# Designing a minibinder against CheC

The target was the chemotaxis protein CheC from Acidihalobacter.

Target sequence: MNAAEMQVFVDATTHYFTQSTGLEAEVHAPYLSDTEVPDIFDYTGVISVVGEFRGCIYFSAPRAMMRHLLIEMGEQNHSDDYLLDMIGEIANTLSGNARRYFGPEFIISVPVSLKGELTDIRPPSDLRPYVIPVRWKSYRSVLVICVERG

Starting binder sequence: MLSPREEMEEALERFRRIARERFPEEISEEDLEEFIRRLRELIERAMEAPDTPETRRRISRELNRLLREYGVDRIFKFFEFYEVLAAFNPRR

Nothing was measured in the laboratory; all structures and effects on binding were computed.

## Helix 4 and its flanking loops

Step 1 made Asn89Val in the binder's C-terminal tail, where asparagine lay against target Ile107 and Ser109. The predicted effect on binding, judged against the starting design, was an improvement, and the variant became the working design. Valine kept the same neighbours, and its nonpolar side chain probably suited Ile107 better.

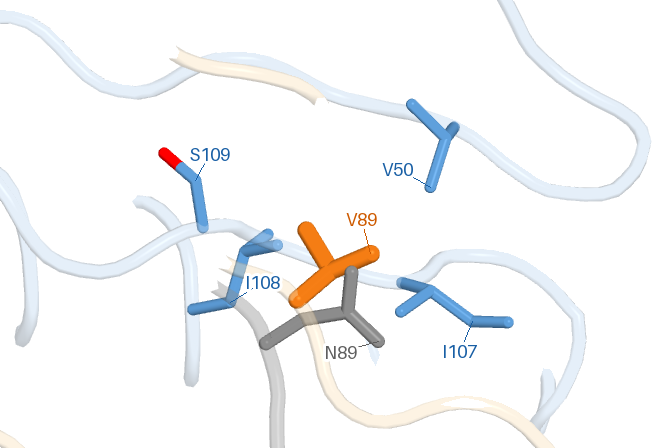
Asn89Val, with the old side chain in gray, the new in orange, and target residues including Ile107 and Ser109 in blue. Only one of the repeated predictions is pictured each time, with dashes for its possible hydrogen bonds; the text follows the consensus of the predictions, so the two can differ.

Step 2 combined Phe78Ser and Tyr82Phe. Loop residue Phe78 had touched target Val46, Cys56, Tyr58 and Ile121, while Tyr82, in helix 4, met target Gly55, Cys56 and Pro124. According to the structural model, the pair increased binding, and both were kept. Ser78 made no lasting contact, but Phe82 took over Val46 and Ile121, suggesting that one ring could serve this hydrophobic patch.

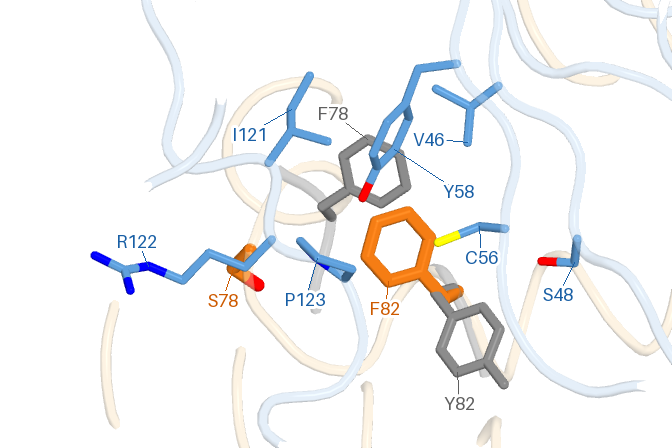
Tyr82Phe and Phe78Ser near target Val46, Cys56 and Ile121.

## Binder Arg56 and the C-terminal tail

Step 3 introduced Arg56Met, Asp73Glu and Pro90Leu. Arg56, in helix 3, had hydrogen-bonded to target Asn92 and the backbone of Ile108 and Ser109; Pro90 touched target Val110, and Asp73 had no partner. Following these mutations, the modelled complex was far less stable. The binder shifted, Leu90 met target Ser109, and Glu73 grazed target Leu114. Met56 retained only Val110, so the lost hydrogen bonds were a likely cause.

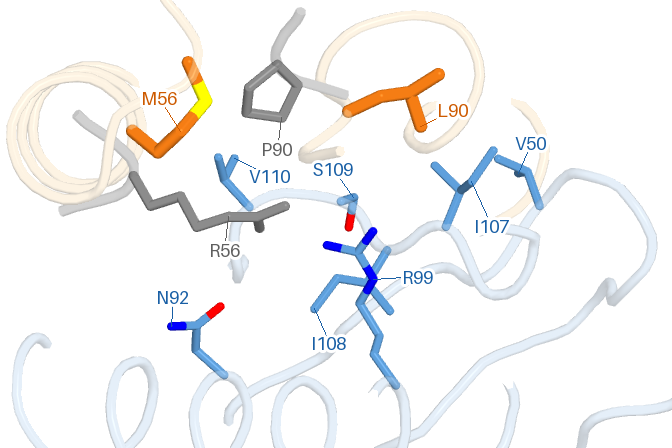
Arg56Met and Pro90Leu near target Asn92, Ser109 and Val110.

Step 4 joined Arg56Met to Pro90Phe and Arg92Ile. Binder Arg92 had formed a salt bridge with target Glu105 and touched Ile107. Once these mutations were introduced, the predicted interaction weakened greatly. Phe90 reached target Ser109, Ile92 disengaged, and Met56 again lacked arginine's hydrogen bonds. The shared mutation cast suspicion on position 56, although neither step isolated it.

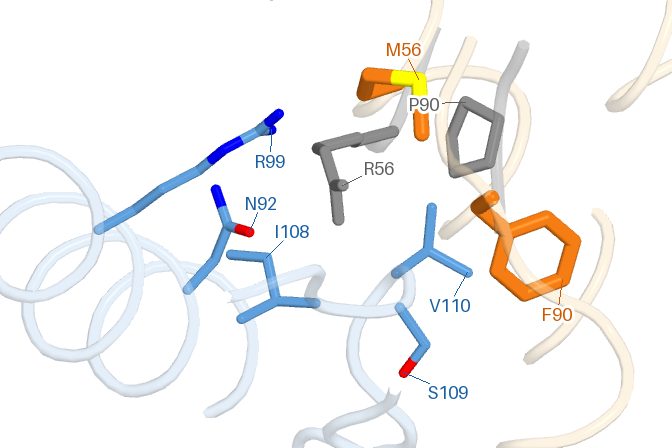
Arg56Met and Pro90Phe beside target Asn92, Ile108 and Val110.

## The face of helix 4 and the loop before it

Step 5 combined Leu85Ile with the reversions Ser78Phe and Val89Asn. Leu85 had rested on target Val46, Ile47, Ser48 and Val112. According to the prediction, this variant bound worse than the working design. Ile85 reached only Val112, and Phe78 regained target Val46 and Ile121 while Phe82 lost the latter. Branching close to the backbone may have fitted position 85 poorly, but the reversions could also have been responsible.

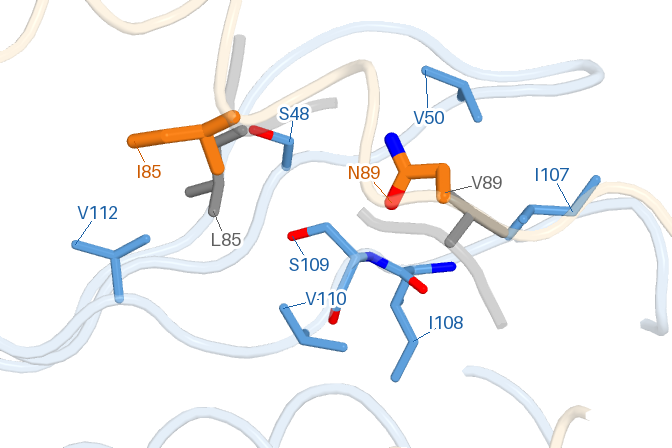
Leu85Ile and Val89Asn with target Ser48, Ile107 and Val112.

Step 6 made Phe79Pro, Phe82Gly and Leu85Lys. Phe79 had leaned on target Arg122, while Phe82 and Leu85 covered the patch around target Val46. When these entered the working design, predicted binding declined steeply. Pro79 still met Arg122, but Gly82 lost contact and Lys85 touched only target Ser48. Removing a ring and placing a charge beside nonpolar surface were both plausibly costly.

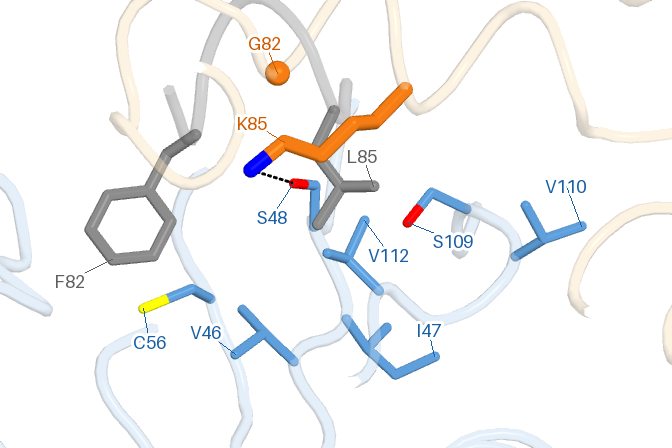
Leu85Lys and Phe82Gly near target Val46, Ser48 and Val112.

Step 7 tried Phe79Pro with the loop mutations Phe76Pro and Lys77Ile. Phe76 had no regular partner, whereas Lys77 touched target Leu114 and Thr119 and hydrogen-bonded to the Lys115 backbone. The computed effect on binding was an improvement, and all three were carried forward. Ile77 settled against target Leu114 and Ile121, its backbone hydrogen-bonding to those of Asp120 and Arg122. Pro79 lay along target Arg122 to Pro124, and Pro76 brushed Asp120. The prolines may have stiffened this segment in a shape suited to backbone pairing.

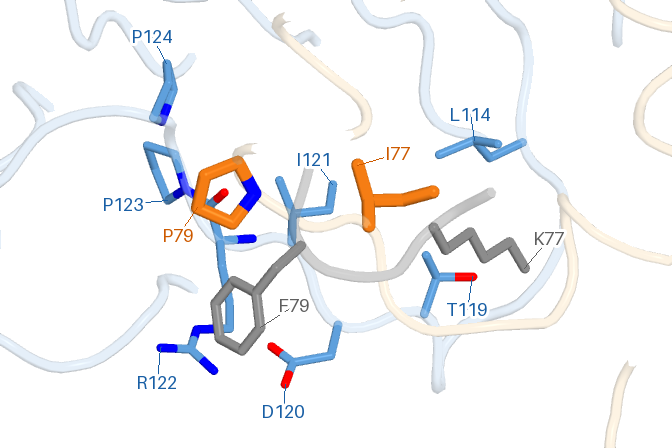
Lys77Ile and Phe79Pro with target Leu114 and Asp120 to Pro124.

Step 8 comprised Arg57Lys, Phe82Tyr and Leu85Met. Arg57 had touched target Glu89, Phe82 now reached target Ile121 to Pro124, and Leu85 extended to target Ser109. In the structural model, these mutations decreased binding. Lys57 kept its partner, but Tyr82 lost Ile121 and Arg122, and Met85 lost Ser109. The added hydroxyl may have displaced the ring, consistent with step 2.

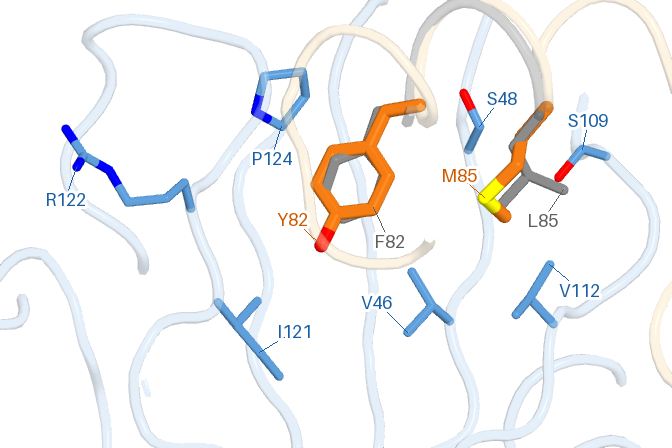
Phe82Tyr and Leu85Met near target Val46, Ser109 and Ile121.

## Helices 1 to 3

Step 9 introduced Arg22Glu, Asp31Asn and Thr55Asn, in helices 1, 2 and 3 respectively. None of the old residues had consistently touched the target. Following the mutations, the complex was predicted to be more stable, and all three were retained. Glu22 formed a salt bridge with target Arg122, while both asparagines stayed out of contact. The charge reversal was the likeliest contributor, though it was not tested alone.

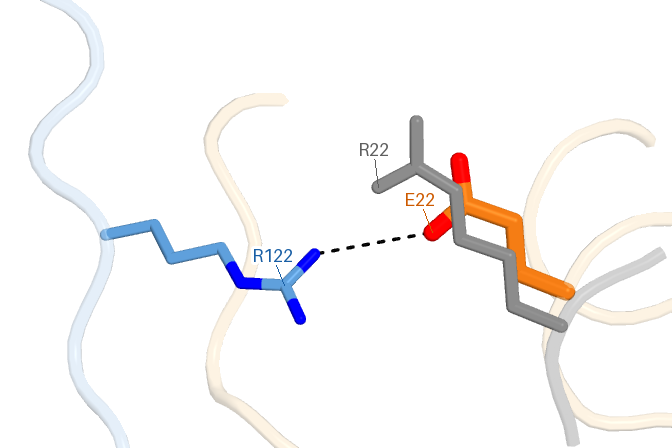
Arg22Glu with target Arg122.

Step 10 paired Arg56Gln with Arg68Leu. Arg56 still held its hydrogen bonds, whereas Arg68 only skimmed target Asp81 and Leu84. Once both were replaced, the modelled interaction weakened sharply. Leu68 made no contact, and Gln56 kept only target Val110. Although polar, glutamine apparently lacked the reach and array of donors that arginine supplied.

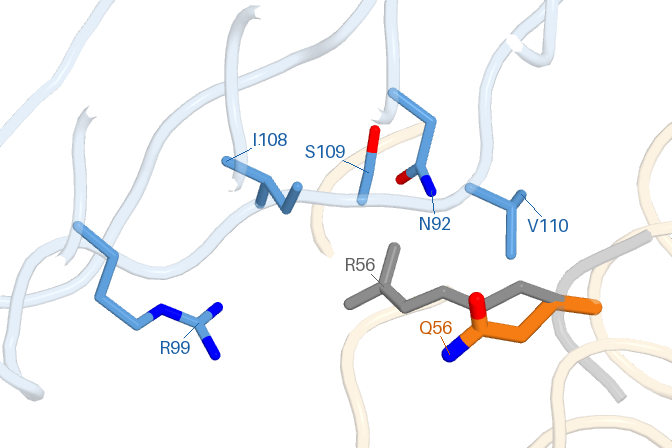
Arg56Gln near target Asn92, Ile108 and Ser109.

Step 11 made Asn64Phe and Pro79Trp. Asn64 had touched target Val112 and hydrogen-bonded to Ser113, and Pro79 lay against target Arg122 and Pro124. The variant was predicted to bind far worse than the working design. Phe64 spread onto target Asp85 and Pro111 without the hydrogen bonds, Trp79 lost Arg122, and binder Glu22 lost its salt bridge. The bulky rings probably disturbed the surrounding fit.

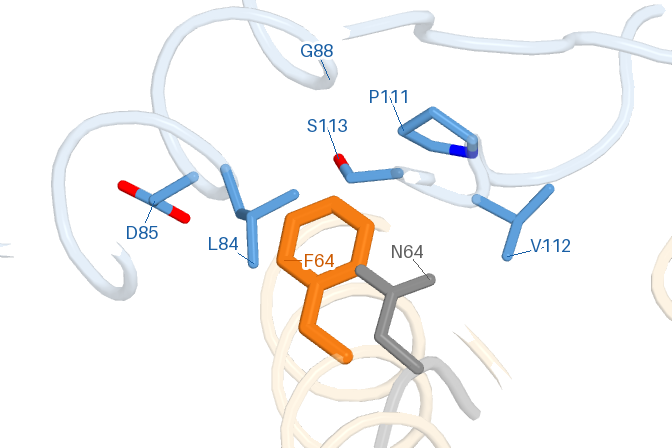
Asn64Phe beside target Asp85, Pro111 and Ser113.

Step 12 combined Leu63Gly, Leu67Phe and Glu83Ser. Both leucines had contacted target Val112, and Glu83, in helix 4, had paired with target Arg54. When these mutations were introduced, computed binding fell greatly. Phe67 still met Val112, but Gly63 and Ser83 touched nothing. Lost packing, the missing salt bridge and glycine's tendency to loosen helices could each have contributed.

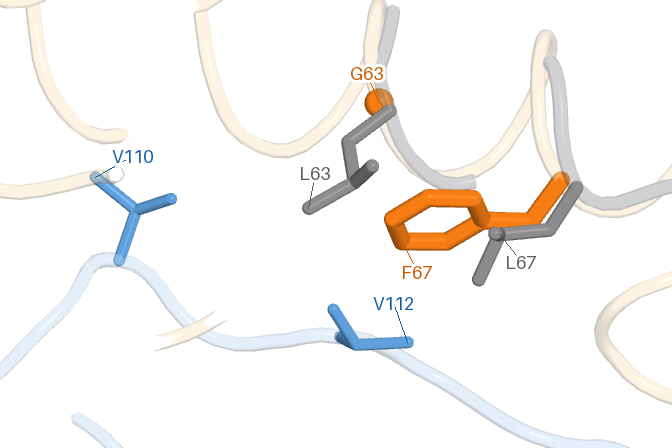
Leu67Phe and Leu63Gly with target Val110 and Val112.

Step 13 made Leu63Gln, Asn64Arg and Arg68Ala, replacing residues that faced target Val112, Ser113 and, loosely, Asp81. The predicted effect on binding was a reduction. Gln63 stayed on Val112 and Ala68 made no contact. Arg64 gained salt bridges to target Asp81 and Asp85, which apparently did not offset the lost hydrogen bonds to Ser113 and the more polar covering of Val112.

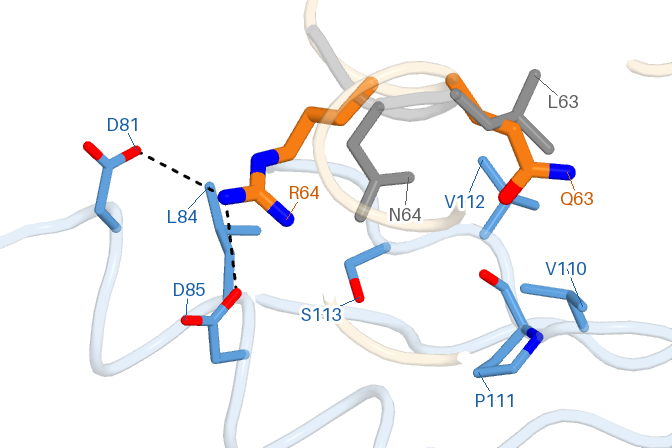
Asn64Arg and Leu63Gln near target Asp81, Asp85 and Val112.

## Helices 3 and 4 against the target's strands

Step 14 tested Leu85Gln alone, where leucine lay across target Val46 to Ser48, Ser109 and Val112. According to the structural model, binding was essentially unaffected, and leucine stayed. Glutamine kept much of the packing and hydrogen-bonded to target Ser109 and the backbone of Val46 and Val110. Those bonds probably repaid the cost of burying an amide.

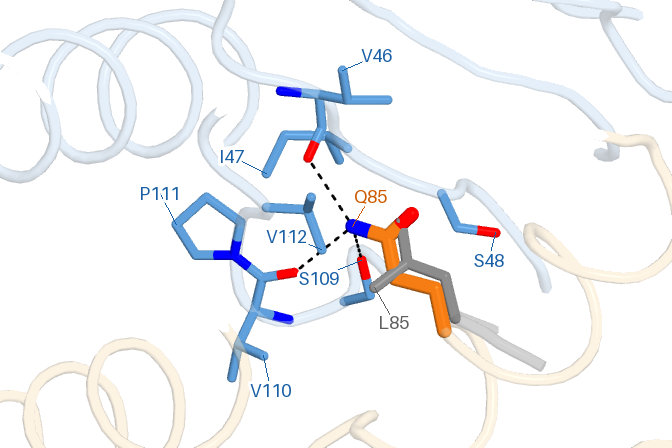
Leu85Gln among target Val46, Ser109 and Val110.

Step 15 introduced Ser60Lys, Pro79Gln and Glu83Trp. Ser60 had hydrogen-bonded to the backbone of target Pro111, while Pro79 and Glu83 engaged target Arg122 and Arg54 respectively. Following these mutations, the computed complex was much less stable. Lys60 traded that bond for salt bridges to target Asp85 and Glu89, Gln79 lost Arg122, and Trp83 merely leaned on Arg54. Binder Arg56 and Asn64 also lost hydrogen bonds, suggesting that helix 3 sat less well.

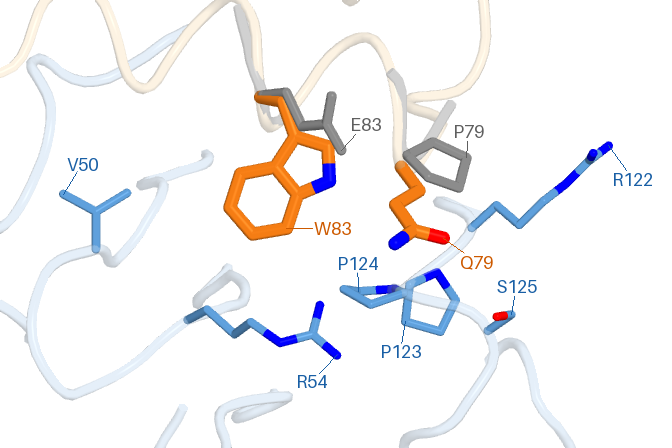
Pro79Gln and Glu83Trp near target Arg54, Arg122 and Pro124.

Step 16 combined Ile59Met, Phe81Met and Phe82Val. Ile59 had touched target Val110, Phe81 target Val112, and Phe82 target Val46, Cys56 and Ile121 to Pro124. Once they were replaced, the predicted interaction weakened severely. Met59 kept its contact, Met81 had none, and the Val82 side chain reached only Cys56. Losing both rings probably left hydrophobic surface uncovered.

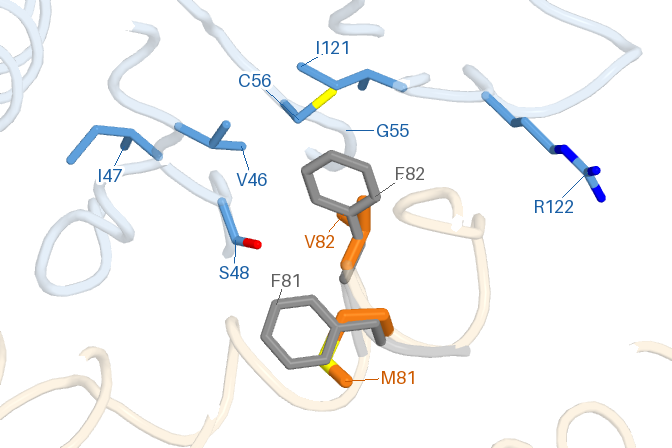
Phe82Val and Phe81Met with target Val46, Cys56 and Ile121.

Step 17 made Phe82Ser alone, replacing the ring that spanned target Val46, Cys56 and Ile121 to Pro124. According to the prediction, the variant bound worse than the working design. Ser82 preserved the backbone hydrogen bond to target Ser48 but none of the packing, indicating that the ring itself contributed.

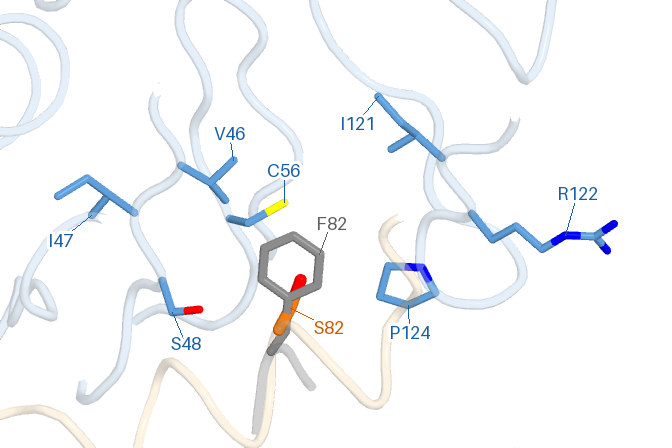
Phe82Ser near target Val46, Ser48 and Ile121.

## The interface as a whole

The best design came from step 9 and was predicted to bind far better than the starting one. It carried Arg22Glu, Asp31Asn, Thr55Asn, Phe76Pro, Lys77Ile, Phe78Ser, Phe79Pro, Tyr82Phe and Asn89Val.

Final binder sequence: MLSPREEMEEALERFRRIAREEFPEEISEENLEEFIRRLRELIERAMEAPDTPENRRRISRELNRLLREYGVDRIPISPEFFEVLAAFVPRR

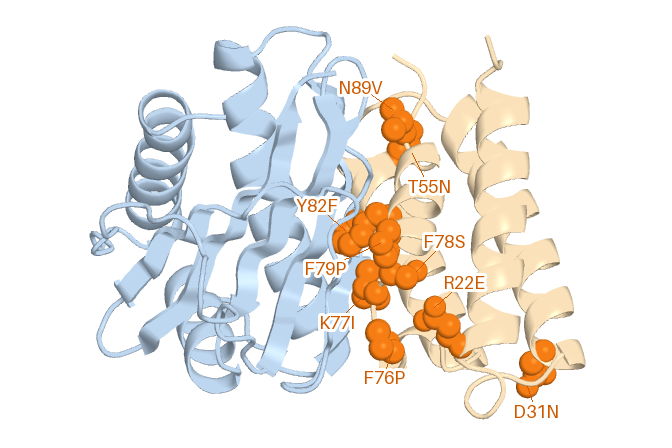
The final complex, with the target in pale blue, the binder in pale orange and side chains that differ from the start as orange spheres.

The predictions favored a binder that covered CheC's strands with nonpolar side chains: phenylalanine at 82 against target Val46 and Ile121, valine at 89 against target Ile107, and probably Leu63 and Phe81 around target Val112. Position 85 accepted either leucine or a glutamine whose amide found partners.

On the less certain evidence of grouped mutations, they also favored hydrogen bonds to the target's backbone from Arg56, Ser60, Asn64 and the main chain of Ile77, with prolines at 76 and 79. Glutamates at 22 and 83 complemented target Arg122 and Arg54. The changes to avoid were replacing Arg56, shrinking Phe82, placing glycine in the contacting helices, and putting large side chains at 60 or 64, even where they offered new salt bridges.